# Side-chain swaps in a minibinder against a bacterial EthD family reductase

Target, EthD family reductase: MSGGKDMFKVSVMYPNVDGARFDYDYYRTSHMNLVREHLGEFGLVKTEVEKGVSGGGEAPAPYIGIGTLYFDSADGYDRGIVRWGSVLRADIPNFTNVSPIRQISEILG

Starting minibinder: SDEEDILRNLLLLILERIERGMDPREAIRRVMRRVSGEDSPFSKKKLEQWRSDAEEIVDELEEAGEEFDEEGLMGVYDEFMRRYRRRRRR

Predicted structure:
């Protein structure tokens, strides 16, 4: 079965603003464990965490951190957030003071 | 409660579409369509109740003249939830 033919990802991007604080260890361990625990039943297949390095050359990174959630359906993320969004949002202050921006994308290859 | 959390989360998804310029009633329809369907974890009865609740909250937001933003929506939602809890007690 080519179950990976239609794959989707959610990019959760934390802007690199003045005064930003970000606990990468908590985010990649505790927060992502919470995410997998709650969104696994909604088609979440993989998570990745990225630490911002630069925007290219000498440019500062536009995001201090990025979490990427991979889903096997277009609707999995929204359905999971409908069920568990309050729990996941409540954990954000434990690793950052920055409000994230989100984008859901179909992976084209 | 889980149901109150679900309605809140649905409203936030609806708001995202409204903030992008979508008509509020169309935003409700689109969000409810995405979270329903044959393999949905939510019952059809609950989905219909939440659709009705979301429509009432949007109506109240419009009547109050509040901005369609998170603070305005959550203010109306909080008042709606106070009435909703009274209805459940009857």
């Amino acid at each position: 079965m080519s179950g990976g033919k239609d794959m989707f990802k959610v990019s959760v991007m934390y802007p690199n603003v003045d005064g930003a604080r970000f606990d990468y260890d908590y985010y990649r361990t505790s927060h992502m464990n919470l995410v997998r625990e709650h969104l696994g039943e909604f088609g979440l297949v993989k998570t990745e965490v990225e630490k911002g390095v630069s925007g290219g050359g000498e440019a500062p990174a536009p995001y201090i951190g990025i979490g990427t959630l991979y889903f096997d359906s277009a609707d999995g993320y929204d359905r999971g957030i409908v069920r568990w969004g309050s729990v996941l949002r409540a954990d954000i202050p434990n690793f950052t003071n920055v409000s994230p921006i989100r984008q859901i994308s179909e992976i084209l290859g | 409660s889980d149901e109150e959390d679900i309605l809140r989360n649905l409203l936030l998804l609806i708001l995202e579409r409204i903030e992008r310029g979508m008509d509020p009633r169309e935003a409700i329809r689109r969000v409810m369509r995405r979270v329903s369907g044959e393999d949905s974890p939510f019952s059809k009865k609950k989905l219909e109740q939440w659709r009705s609740d979301a429509e009432e909250i949007v109506d109240e937001l419009e009547e109050a003249g509040e901005e369609f933003d998170e603070e305005g929506l959550m203010g109306v939602y909080d008042e709606f939830m106070r009435r909703y809890r009274r209805r459940r007690r009857r």

All structures and binding effects described here are computed predictions, not experimental observations.

## 1. D5T, D39Y, S40Q, F42M

In the D5T/D39Y/S40Q/F42M variant, predicted binding was greatly diminished. In the starting binder, Asp5 lay against target Ser86, Asp39 formed a salt bridge with target Arg79, Ser40 grazed that arginine, and Phe42 covered target Val82 and Arg83. The variant could not be placed reliably, and no single swap could be blamed.

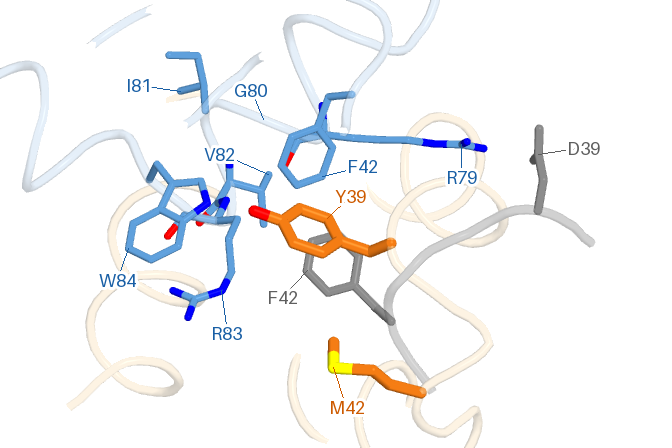
F42M and D39Y overlaid on the earlier pose near target Arg79, Val82 and Arg83, with old side chains gray, new ones orange and target residues blue. In every panel, a dashed line is a polar contact in that particular model; the discussion ignores those that don't recur across predictions.

## 2. R8Q, N9Y, S40Q, F42Y

The variant assessed next was R8Q/N9Y/S40Q/F42Y, and its modelled binding was far weaker than that of the starting design. Binder Asn9 had hydrogen-bonded to target Ser86, Arg89 and the backbone of Ile81 and Val82. No dependable complex emerged. Tyrosine may have been too large for that site, although the other swaps could have contributed.

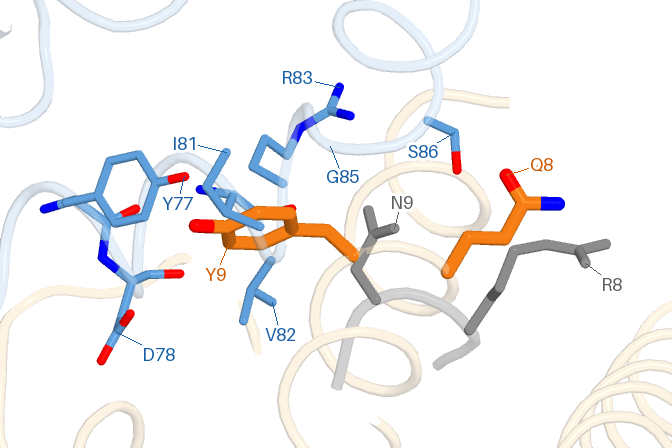
N9Y and R8Q overlaid on the earlier pose near target Ile81, Val82 and Ser86.

## 3. N9M, L13H, D39F

For variant N9M/L13H/D39F, computed affinity was much lower than at the start. The swaps removed the binder's hydrogen-bonding Asn9 amide, its leucine against target Asp78 and its charge partner for target Arg79. Any of these losses might explain why the binding mode became uncertain.

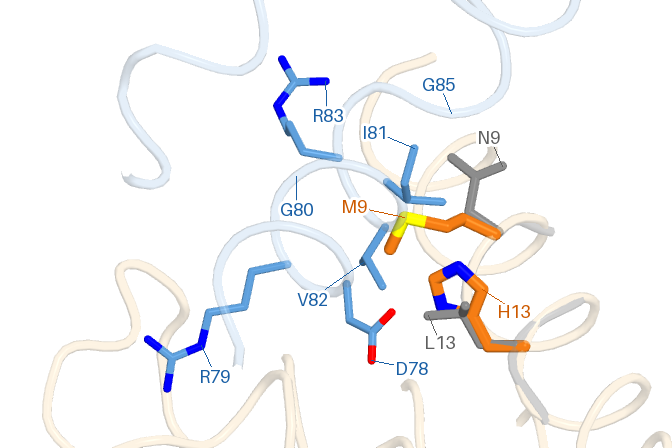
N9M and L13H overlaid on the earlier pose near target Asp78, Ile81 and Val82.

## 4. D5H

What D5H did was reduce predicted binding. Like aspartate, histidine at this helix 1 position rested against target Ser86, so the contacts did not explain the decline. Losing a negative charge near an arginine-rich surface was one possible cause.

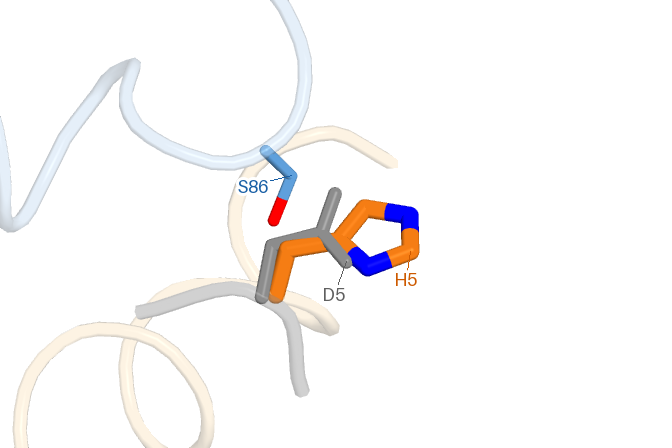
D5H beside target Ser86.

## 5. R34K

Relative to the starting design, R34K seemed to strongly disfavor complex formation in the model. Arg34, on binder helix 2, had formed salt bridges with target Asp75 and Asp78 and a hydrogen bond to the backbone of target Ala74. Lysine kept the charge but yielded no reliable complex, suggesting that positive charge alone was insufficient here.

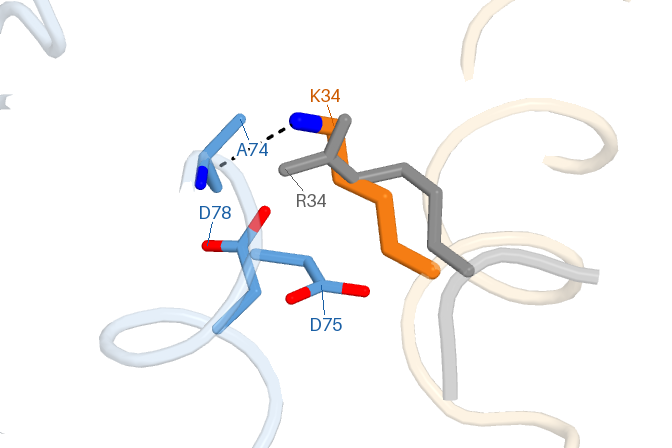
R34K near target Ala74, Asp75 and Asp78.

## 6. R20N

In the R20N variant, predicted binding was enhanced. Neither side chain at this helix 1 position touched the target consistently, leaving the gain unexplained by contacts. The variant became the best design so far.

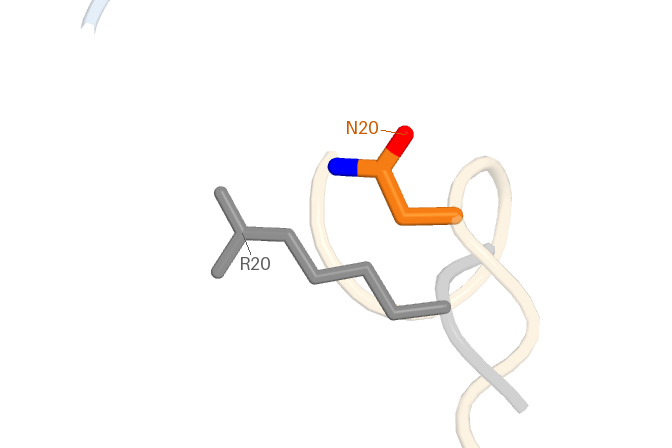
R20N, with no target residue close enough to be drawn.

## 7. V35F

V35F was assessed next, and its modelled binding was far weaker than that of the best design so far. Val35, on binder helix 2, had nestled against target Asp78 and Arg79. The variant found no well-defined placement, perhaps because an aromatic ring did not fit that space.

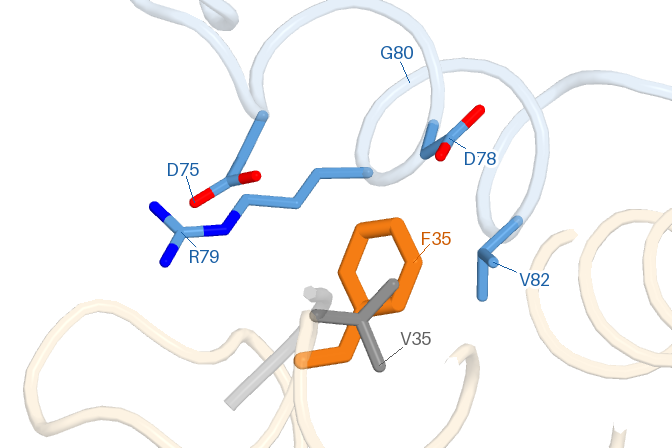
V35F overlaid on the earlier pose near target Asp78, Arg79 and Val82.

## 8. R8Q, L13K, R34K, V35L

For variant R8Q/L13K/R34K/V35L, computed affinity was much lower than for the best design so far. Binder Leu13 had lain against target Asp78 and Ile81, and binder Val35 against target Asp78 and Arg79, but the new contacts could not be assigned. R34K had been damaging alone and may have sufficed to cause the decline.

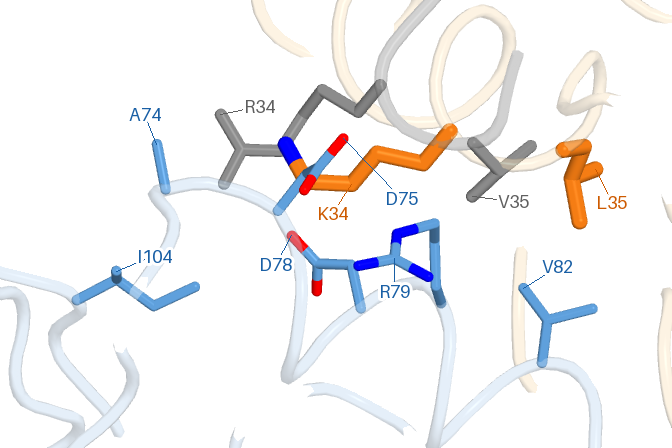
R34K and V35L near target Asp75, Asp78, Arg79 and Val82.

## 9. L10I, V35I, D39K

The joint effect of L10I, V35I and D39K was to boost predicted binding. Binder Ile10 retained the contact with target Val82, while position 35 exchanged target Asp78 for Val82 and kept Arg79. Binder Lys39, like the aspartate it replaced, only brushed target Arg79. Fuller nonpolar coverage of target Val82 plausibly helped, although no swap was isolated and binder Asn9 and Leu13 lost contacts with the target's Ser86 backbone and Ile81, respectively. All three swaps were carried forward.

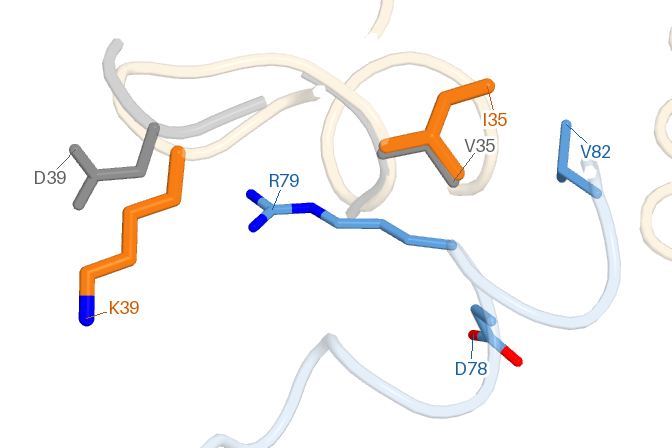
V35I and D39K near target Asp78, Arg79 and Val82.

## 10. R8L, D69N

Relative to the best design so far, R8L/D69N was predicted to favor complex formation. Binder Arg8 had skimmed target Ser86 and Arg89, whereas Leu8 skimmed only Arg89, and binder Asn9 regained its hydrogen bond to the target Ser86 backbone. Relief of repulsion between the arginines may have helped, but an indirect effect from binder loop position 69 could not be excluded. Both swaps were kept.

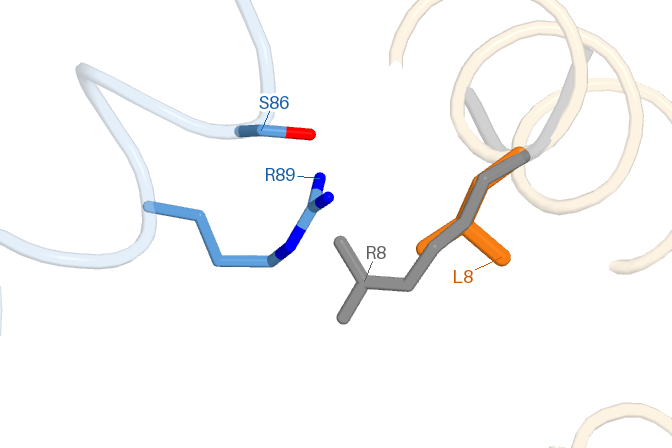
R8L near target Ser86 and Arg89.

## 11. N9D

In the N9D variant, predicted binding was sharply diminished. Binder Asn9 had hydrogen-bonded to the target backbone at Ile81, Val82 and Ser86. Aspartate is similar in size, but its charged side chain cannot donate hydrogen bonds to backbone carbonyls, which probably explained the absence of a credible complex.

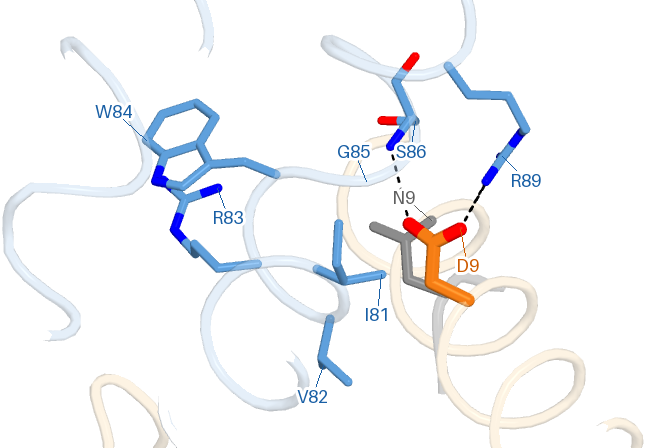
N9D among target Ile81, Val82, Gly85, Ser86 and Arg89.

## 12. R30N, S43P, E66A, D78N

The next variant carried binder swaps R30N, S43P, E66A and D78N, and its modelled binding was stronger than that of the best design so far. None of these positions, in helix 2, the loops and helix 4, engaged the target steadily before or after. Binder Phe42 gained contact with target Arg79, while binder Pro41 lost contact with the target's own Phe42. The benefit was presumably indirect, and all four swaps were retained.

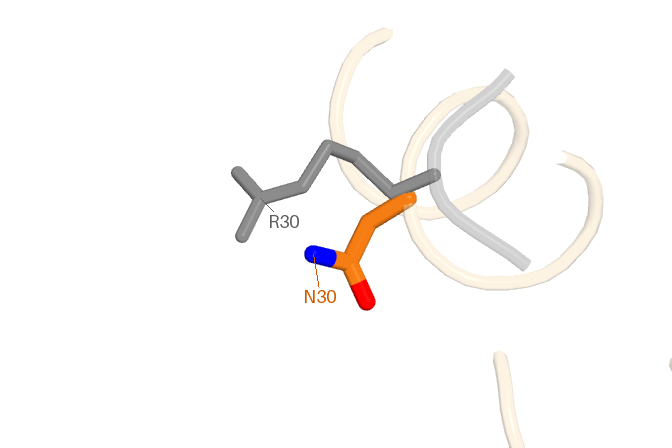
R30N, with no target residue near enough to appear.

## 13. I10L, K39D, F42Q

For variant I10L/K39D/F42Q, computed affinity was much lower than for the best design so far. Binder Phe42 had spanned target Arg79, Val82 and Arg83, whereas Gln42 made no lasting contact. Binder Leu10 only grazed target Val82, and position 39 stayed peripheral. Since I10L and K39D restored earlier residues, loss of the ring was the likeliest main cause.

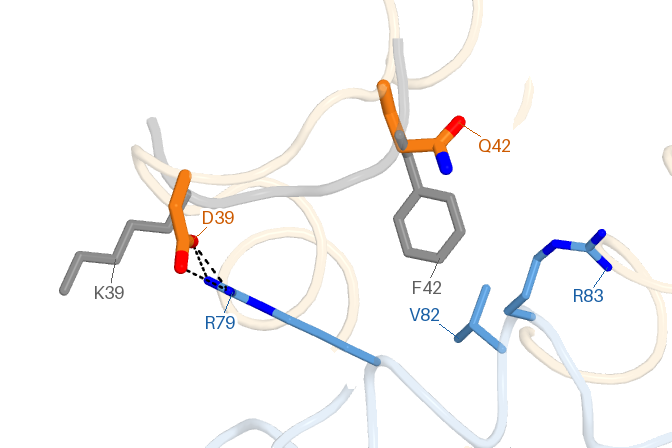
F42Q and K39D near target Arg79, Val82 and Arg83.

## 14. N9L, K39A

What N9L and K39A did together was greatly reduce predicted binding. Binder Lys39 had scarcely reached target Arg79, whereas leucine could not reproduce the side-chain hydrogen bonds of binder Asn9. N9L was therefore the more probable reason that no trustworthy complex was obtained.

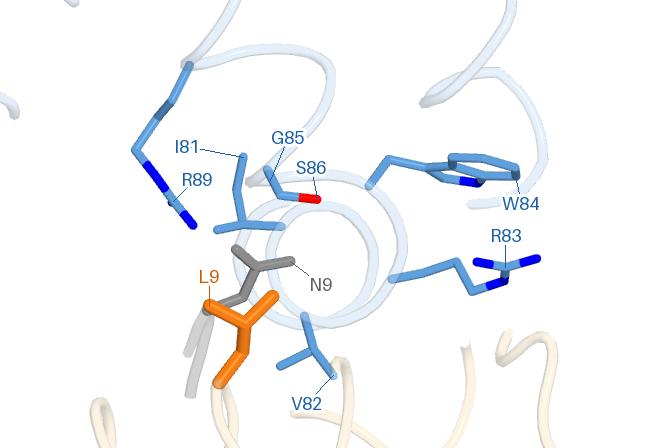
N9L among target Ile81, Val82, Gly85, Ser86 and Arg89.

## 15. F42R

Relative to the best design so far, F42R appeared to strongly disfavor the modelled complex. The swap removed the binder's ring from target Arg79, Val82 and Arg83 and put a positive charge near Arg83. Binder Asp2 and Ile6 also lost their contacts with target Arg83, and binder Asn9 its hydrogen bond to target Arg89. Repulsion and lost packing apparently outweighed a new salt bridge between binder Glu70 and target Arg89.

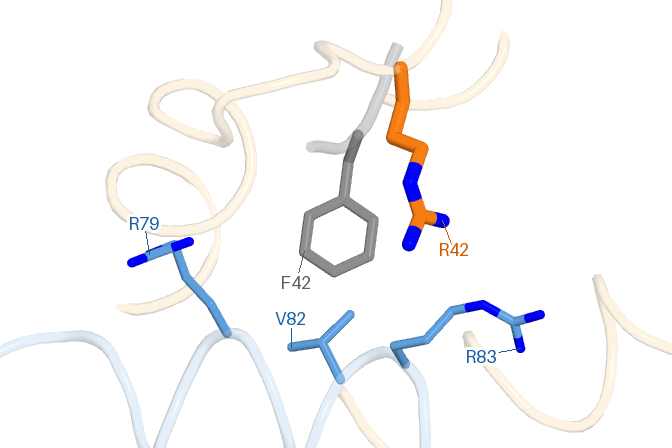
F42R near target Arg79, Val82 and Arg83.

## 16. D2M, L13K, E16Q, K39F

In the D2M/L13K/E16Q/K39F variant, predicted binding was severely diminished. Binder Asp2 and Glu16 had formed salt bridges with target Arg83 and Arg102, respectively, and binder Leu13 had covered target Asp78 and Ile81. These helix 1 changes may have mattered more than the one at peripheral Lys39, but the variant's placement was too uncertain to tell.

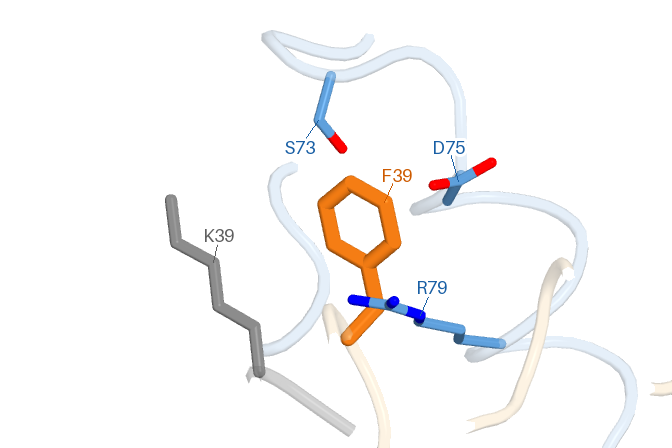
K39F overlaid on the earlier pose near target Ser73, Asp75 and Arg79.

## 17. R34E, K39Q

R34E/K39Q was assessed next, and its modelled binding was on par with that of the best design so far. Binder Glu34 lost the salt bridges to target Asp75 and Asp78 but still lay against both, despite the like charge, and its backbone kept a hydrogen bond to target Arg79. That arginine gained a hydrogen bond to the backbone of binder Gln39 and lost contact with binder Phe42. The salt bridges thus seemed dispensable in this setting, although the contacts did not fully explain the contrast with R34K. Neither swap was adopted.

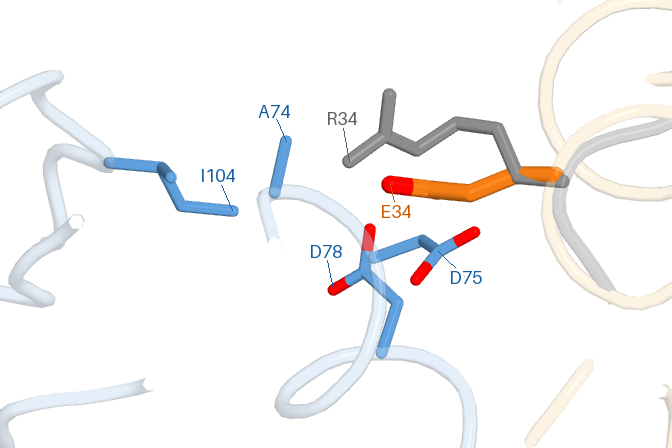
R34E near target Ala74, Asp75, Asp78 and Ile104.

## 18. I35W

For variant I35W, computed affinity was lower than for the best design so far. Binder Trp35 kept contact with target Val82 but exchanged Arg79 for Asp78, and the binder shifted, probably to accommodate the larger side chain. New contacts formed, including a hydrogen bond between binder Glu16 and target Tyr77, but binder Asp2 and Ile6 parted from target Arg83, and binder Asp5 from target Ser86.

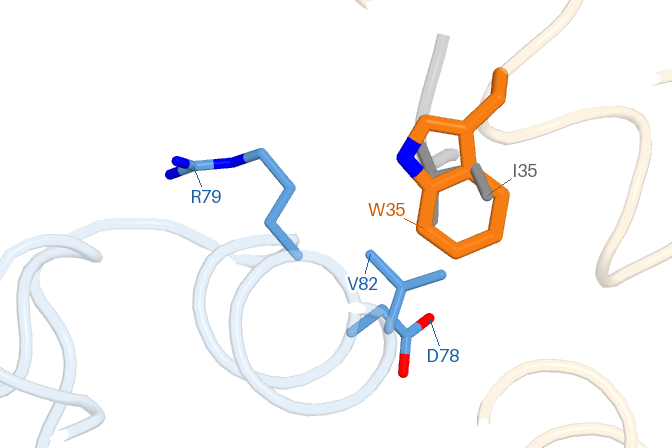
I35W near target Asp78, Arg79 and Val82.

## Final design and target preferences

The best design overall was variant 12: SDEEDILLNILLLILERIENGMDPREAIRNVMRRISGEKSPFPKKKLEQWRSDAEEIVDELEEAGAEFNEEGLMGVYNEFMRRYRRRRRR

It carried R8L, L10I, R20N, R30N, V35I, D39K, S43P, E66A, D69N and D78N. Its predicted binding was far better than at the start, and its interface was modelled with confidence.

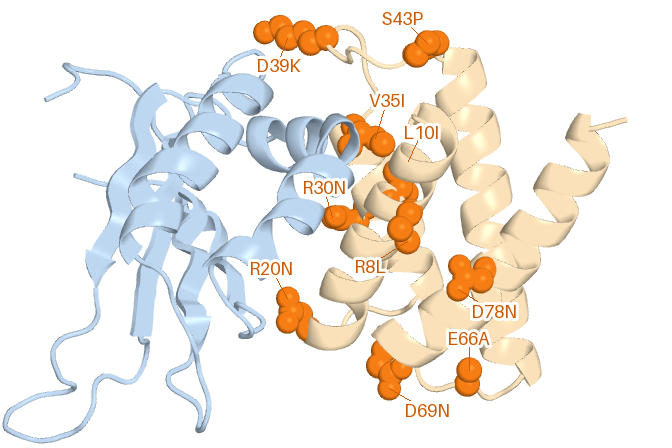
The final complex, with the target pale blue, the binder pale orange and side chains that differ from the start as orange spheres.

The predictions favored a binder that surrounded target Val82 with nonpolar side chains and hydrogen-bonded to the adjacent backbone. The clearest preferences were for asparagine at binder position 9, phenylalanine at 42 and a compact branched residue at 35, where isoleucine improved the design together with Ile10 and Lys39. Around this core, binder Leu13 covered target Asp78 and Ile81, and binder Asp2, Glu16 and Arg17 paired with target Arg83, Arg102 and Asp78, respectively, although none was tested alone. Binder position 34 accepted arginine, or glutamate alongside Gln39, but not lysine. Swaps away from the interface also brought predicted gains. The predictions argued against replacing binder Asn9, and against histidine at position 5, aromatic bulk at 35, and polar or positively charged side chains at 42.